Mutating a nanobody against a BrnT family toxin

The starting design is a nanobody modelled against a bacterial BrnT family toxin.

Target: MDDGSFQWDGDKAARNVAVHGITFETARSVFRDPFALEWTDTREAYGEERYVILGMVENRLLYVVYTLRGEAIRIISARGAEPQERRRYHDDNA

Starting design: EVQLVESGGGVVQPGGSLRLSCAASGFSIFHYAMSWVRQAPGKGPEWVSSIRIAQRQKYYADSVKGRFTISRDNSKNTLYLQMNSLRPEDTALYYCAKEVGRFRVLDYSSQGTLVTVSS

Predicted starting complex, target first:
């Protein structure tokens, strides 16, 4: 999928639903949370920088891994936040 | 070491414009979310605007939406805030921050840049 602002691999999106129950269409909405936290994913694979965004979508806190392709956001994976990540989100935004 | 230096403040009439700059050193601003925060006299800090790592992702407080524009210039490692249609209630000390949350402002020795909007 590629609409000029967001892109993703269809097979990865399907696996993400199978494993985590989260569509990449839902995951892209994490960027609407102005209070989302972001950082560099230090487990980066060869060839490009990866980033994490932790933000709210419809009362659910999501952990979304992405990279940049020019100006576009390429979504790599998305899952629900873990308890430690949830605490970090609320502590940093308290 | 990380440094943020704000500039571009001043005295301006209502309806006027200013462009604030935040020059960064010790890190690359395009690898972090960046924010502008302001503090009016006698008030607590107020989040104004943020720009994400993906620079098309920009956010504004309702009080400034449509009047202020956040941007950055990667070649100058500088964050900007273009302020148009300024109002007296925009009078405040403005400072930039490496984003860690909406109320979390890095406690640097930076002084910010003062914006005064008055007749």
């Amino acid at each position: 999928m590629d609409d000029g602002s967001f892109q993703w691999d269809g097979d990865k999106a399907a696996r993400n639903v199978a494993v985590h129950g989260i569509t990449f269409e839902t995951a892209r909405s994490v960027f609407r949370d102005p209070f989302a936290l972001e950082w560099t994913d230090t487990r980066e694979a060869y060839g490009e920088e990866r980033y994490v965004i932790l933000g709210m979508v419809e009362n659910r806190l999501l952990y979304v891994v992405y990279t940049l392709r020019g100006e576009a956001i390429r979504i790599i994976s998305a899952r629900g936040a873990e308890p430690q990540e949830r605490r970090r989100y609320h502590d940093d935004n308290a | 070491e990380v440094q943020l230096v704000e500039s571009g403040g001043g005295v301006v009439q209502p309806g006027g414009s200013l462009r604030l700059s935040c020059a960064a050193s010790g890190f690359s601003i395009f690898h972090y979310a960046m924010s502008w925060v302001r503090q009016a006299p006698g008030k607590g800090p107020e989040w104004v605007s943020s720009i994400r790592i993906a620079q098309r992702q920009k956010y504004y407080a309702d009080s400034v939406k449509g009047r202020f524009t956040i941007s950055r210039d990667n070649s100058k490692n500088t964050l900007y805030l273009q302020m148009n249609s300024l109002r007296p209630e925009d009078t405040a000390l403005y400072y930039c921050a490496k984003e860690v949350g909406r109320f979390r402002v890095l406690d640097y020795s930076s002084q910010g840049t003062l914006v005064t909007v008055s007749s």

Residues are numbered sequentially along each chain, not by an antibody scheme. The binder's second hypervariable loop, CDR2, supplies most of the interface. Its R52 hydrogen-bonds to a target loop at D33, P34 and A36, while its I53, A54 and Q57 lie against target E38, Y51, I73 and F31. Binder Q55 and R56 reach target E71, and binder W47 and Y59 rest on target P34. From CDR3, R102 touches target F35.

All structures here, and all judgments of whether binding rises, falls or holds, are computed rather than measured. Each mutant is made from, and compared with, the running best, initially the starting design.

Problem 1. How would you describe the impact of R102→K on binding?

Solution. Negligible, by prediction. Lysine lies against target F35 as arginine does, and its backbone adds a hydrogen bond to target N93. Either long, positive side chain seems acceptable, and R102 stays.

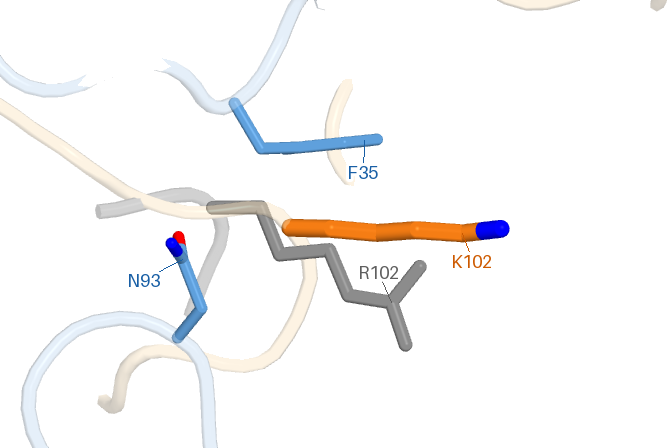
R102→K beside target F35 and N93, with the old side chain gray, the new one orange and target residues blue. Each close-up shows one of several predicted models, with close polar atoms joined by dashes; the discussion ignores those that don't recur across predictions.

Problem 2. What is the verdict on R52→Q?

Solution. It is predicted to be detrimental. Arginine bonds to the backbone of target D33, P34 and A36, whereas the mutant cannot be placed reliably. Glutamine, shorter and neutral, probably cannot reproduce that network.

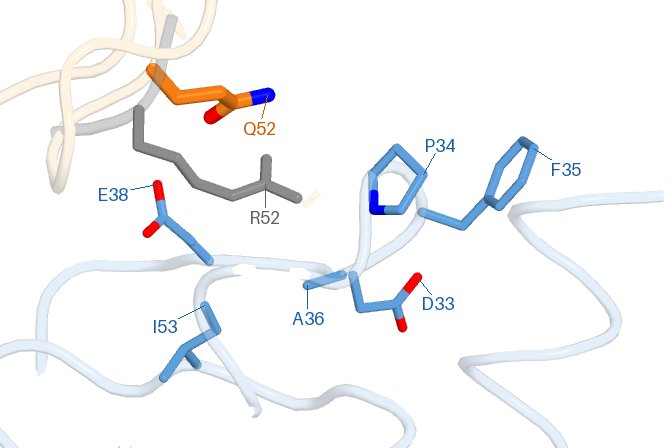
R52→Q with target D33, P34, A36 and E38.

Problem 3. If the Y59→L mutant were built, would it beat the running best?

Solution. Probably not; it is expected to fall short. Tyrosine hydrogen-bonds to the backbone of target F31 and rests against F31, R32 and P34. Leucine has no hydroxyl to offer, though the mutant's pose is too uncertain to confirm that explanation.

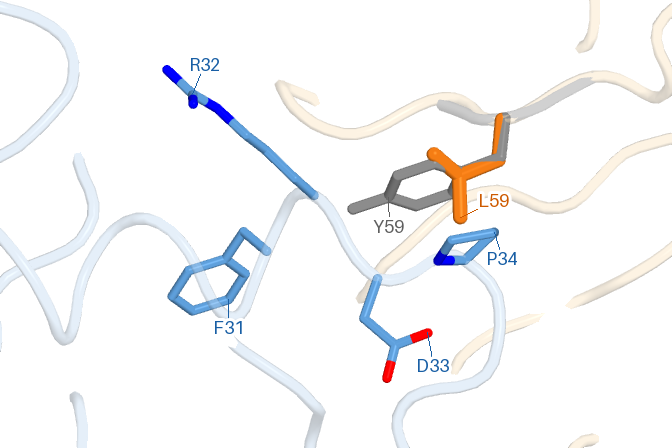
Y59→L laid onto the earlier design's pose, near target F31, R32, D33 and P34.

Problem 4. Evaluate the effect of H31→I/R104→A on affinity.

Solution. Predicted affinity decreases. Binder H31, in CDR1, only grazes target E49 and Y51, and R104, in CDR3, has no lasting partner. The mutant has no dependable pose, so the contacts neither explain the loss nor single out a mutation.

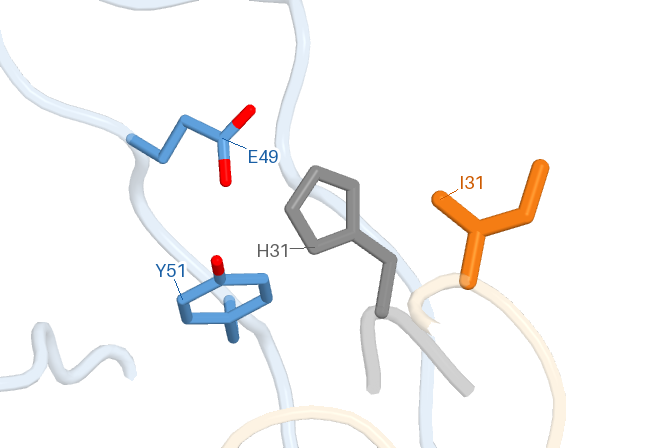
H31→I with target E49 and Y51.

Problem 5. Does R56→N bring about stronger binding than that of the running best?

Solution. No, modelled binding weakens. Arginine forms a salt bridge with target E71 and bonds to the backbone of target G4. Asparagine may give these up without compensation, but where the mutant sits is unclear.

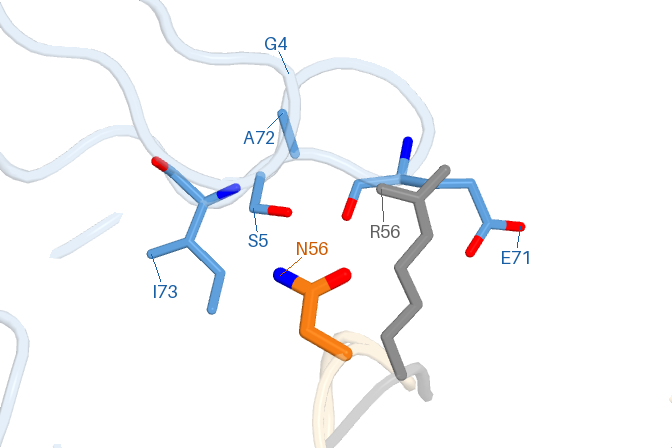
R56→N laid onto the earlier design's pose, near target G4, S5 and E71.

Problem 6. What impact does Q57→I have on binding?

Solution. A strongly positive one is predicted, and this mutant becomes the running best. Both side chains touch target F31 and I73, but isoleucine presumably suits these hydrophobic neighbours better than a polar amide does. Elsewhere, binder H31 gains a hydrogen bond to target E49, while binder R56 loses its salt bridge to target E71 and meets target S5.

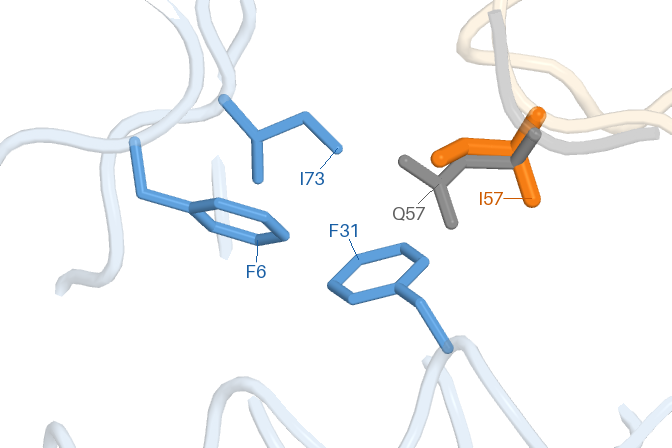
Q57→I with target F6, F31 and I73.

Problem 7. With binder I57 in place, what is the verdict on Y59→L?

Solution. Detrimental again, as computed. Leucine touches target R32 and P34 but loses the hydrogen bond to the F31 backbone. Binder R52 also loses its bond to target P34, suggesting that tyrosine helps seat its neighbour on this loop.

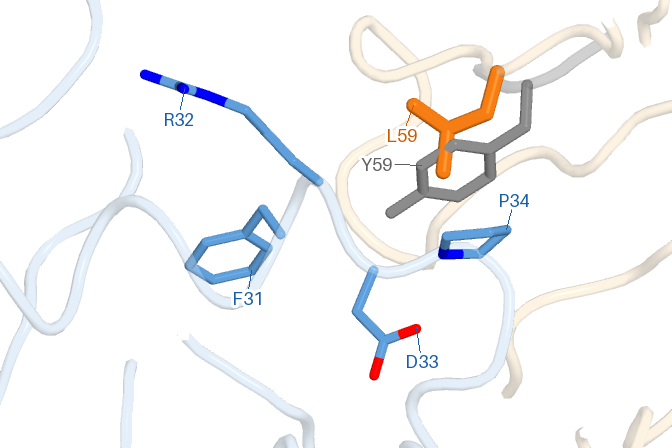
Y59→L with target F31, R32, D33 and P34.

Problem 8. Would A54→V/F103→G, once built, outdo the running best?

Solution. Probably not; it is predicted to fall far short. Valine keeps alanine's contact with target I73, but binder I57 loses its own, which may reflect crowding. Glycine gives up the phenylalanine's contacts with target N93 and A94, and binder R102 leaves target F35. Either mutation could be responsible.

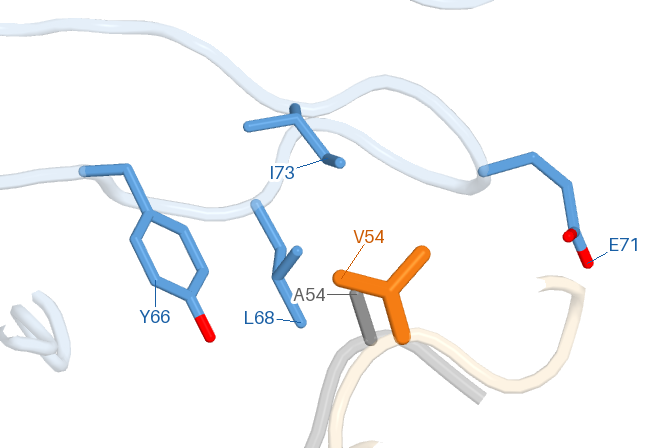
A54→V with target Y66, L68, E71 and I73.

Problem 9. Evaluate how R56→T/F103→R affects affinity.

Solution. Computed affinity increases, and both mutations carry forward. Binder R56, by now without its salt bridge, rests on target S5, whereas threonine lies against target E71. In CDR3, R103 replaces contacts with target N93 and A94 with a salt bridge to D92. Pairing these charges plausibly helps, but neither mutation is tested alone.

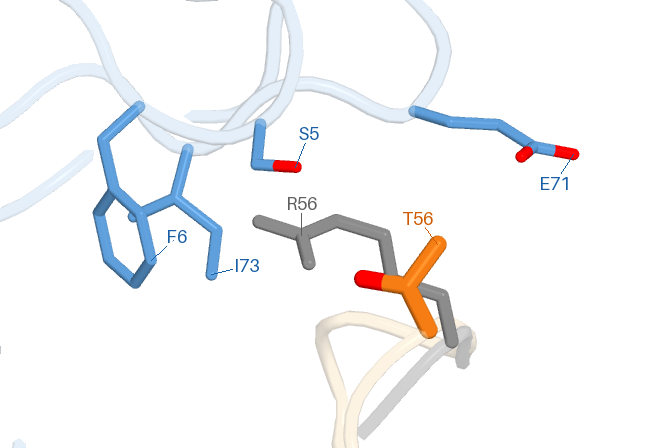
R56→T with target S5, F6, E71 and I73.

Problem 10. Does R52→G/Y59→L give stronger binding than the running best?

Solution. No, predicted binding weakens sharply, and no trustworthy pose emerges. Both original side chains hydrogen-bond to the target backbone between F31 and A36, and R52 here also forms a salt bridge with target E38. Removing both probably unfastens the binder, consistent with the earlier losses at each position.

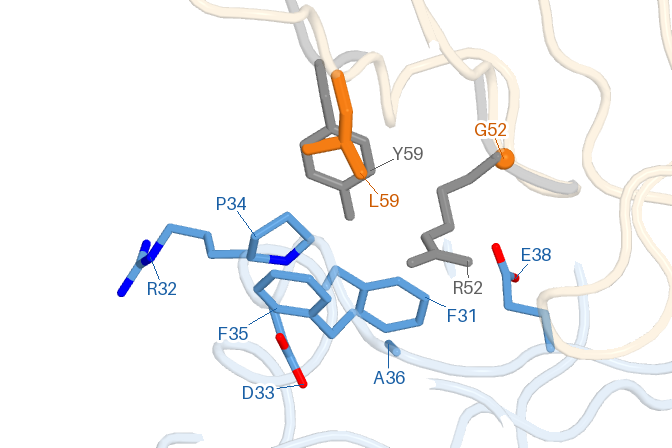
R52→G/Y59→L with target F31, D33, P34, A36 and E38.

Problem 11. How would you describe the impact of F30→K?

Solution. Positive, according to the prediction, making this the new running best. The CDR1 phenylalanine only brushes target Y51, whereas lysine forms a salt bridge with E49 in a target loop. An underused hydrophobic group apparently gives way to a useful charge, although binder Y59 loses its packing against target D33.

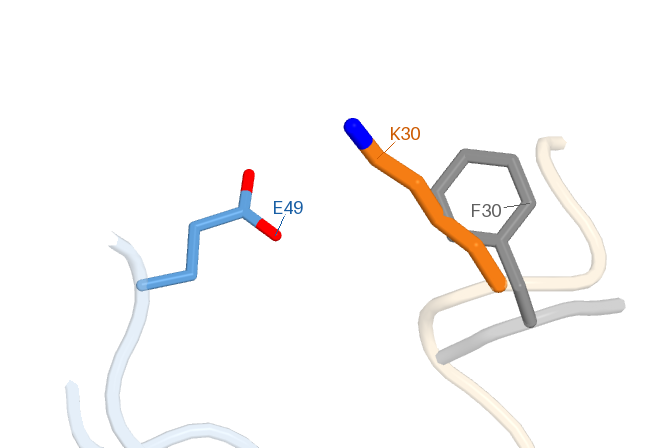
F30→K with target E49.

Problem 12. What is the verdict on I57→F?

Solution. Highly detrimental, as modelled. Phenylalanine keeps the contacts with target F31 and I73 and even reaches F6, so the contacts alone do not explain the drop. The ring may be too bulky for a site that fits isoleucine; binder R52 does lose touch with target I53.

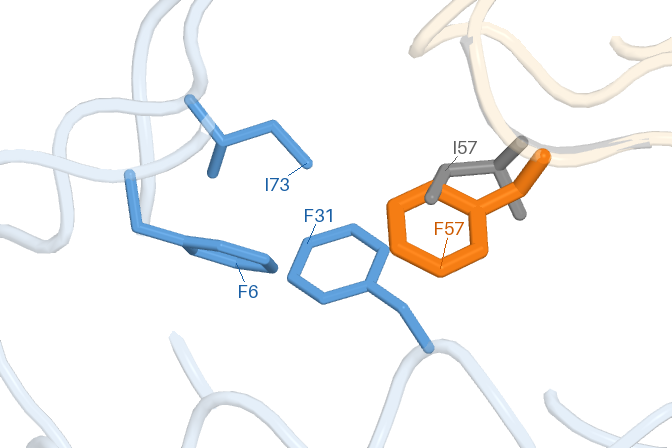
I57→F with target F6, F31 and I73.

Problem 13. Assuming R102→M were built, would it beat the running best?

Solution. Probably not; weaker binding is expected. In the running best, R102 hydrogen-bonds to the backbone of target F35, Y89 and D91. Methionine cannot donate such bonds and settles against target W39 and R88 instead. Since lysine is tolerated in the starting design, a positive hydrogen-bond donor seems to be what matters.

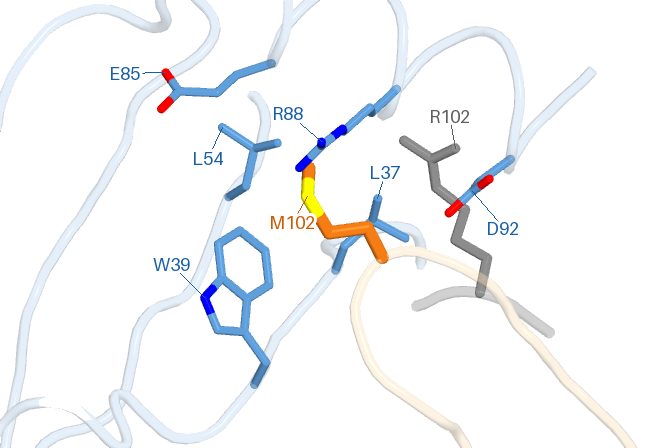
R102→M, with the old binder laid onto the new pose, near target L37, W39, R88 and D92.

Problem 14. Evaluate the effect of Y59→R on affinity.

Solution. Predicted affinity decreases steeply. Arginine still touches target P34 but lacks the bond to the F31 backbone, and binder R52 loses its bonds to target P34 and A36. A second positive charge near R52 may disturb it, and new contacts elsewhere do not compensate.

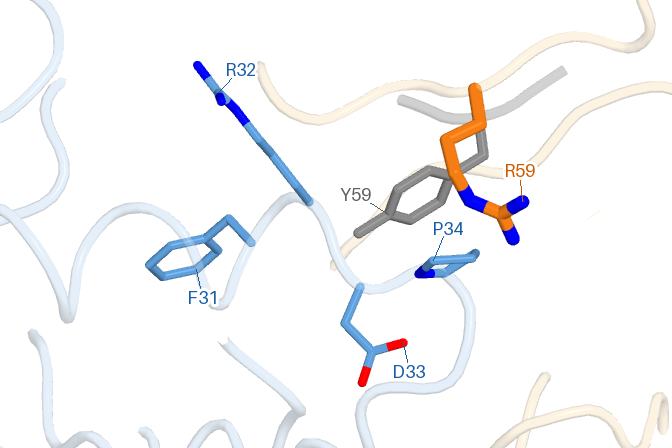
Y59→R with target F31, R32, D33 and P34.

Problem 15. Does Y59→W strengthen binding over the running best?

Solution. No, computed binding weakens. Tryptophan lies against target R32 and P34, yet it too misses the bond to the F31 backbone. An aromatic ring is apparently insufficient without tyrosine's well-placed hydroxyl.

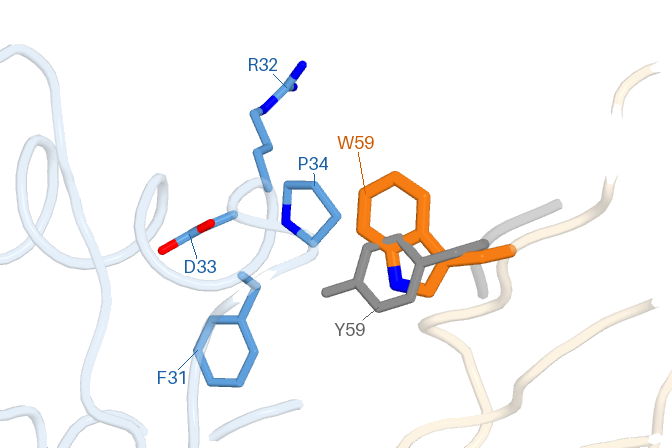
Y59→W with target F31, R32, D33 and P34.

Problem 16. What impact does R104→G have on binding?

Solution. A negative one is predicted. Neither residue holds a steady contact with the target, but binder R102 loses its bonds to target F35, Y89 and D91. The effect looks indirect: R104 may help shape CDR3, which would also fit the loss with H31→I/R104→A.

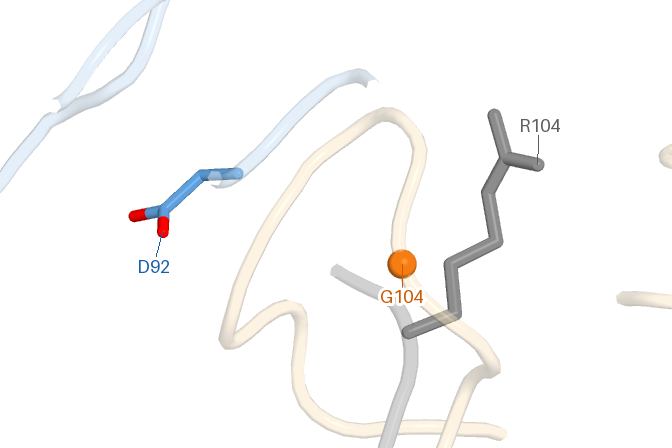
R104→G, with the old binder laid onto the new pose, near target D92.

The best design of the series carries F30→K/R56→T/Q57→I/F103→R. It is predicted to bind far better than the starting design, with a confidently modelled interface.

Final design: EVQLVESGGGVVQPGGSLRLSCAASGFSIKHYAMSWVRQAPGKGPEWVSSIRIAQTIKYYADSVKGRFTISRDNSKNTLYLQMNSLRPEDTALYYCAKEVGRRRVLDYSSQGTLVTVSS

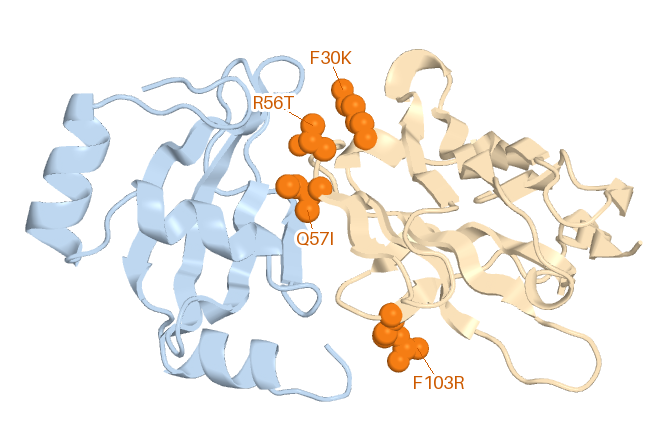
The final complex, with the target pale blue, the binder pale orange and the side chains that differ from the start as orange spheres.

The predictions favor a binder that grips the target's backbone between F31 and A36 with arginine at position 52 and tyrosine at 59. Beside them, binder I53 and A54 lie against the target's strands, and position 57 does best with a medium-sized aliphatic side chain against target F31 and I73. A long, positive donor is preferred at 102, and lysine at 30 pairs with target E49. Threonine at 56 and arginine at 103 are favored together, their separate contributions unknown.

The same predictions argue against replacing binder R52 or Y59, placing a polar amide or a bulky ring at 57, putting methionine at 102, or combining valine at 54 with glycine at 103. They also favor keeping R104, even though it has no steady contact with the target.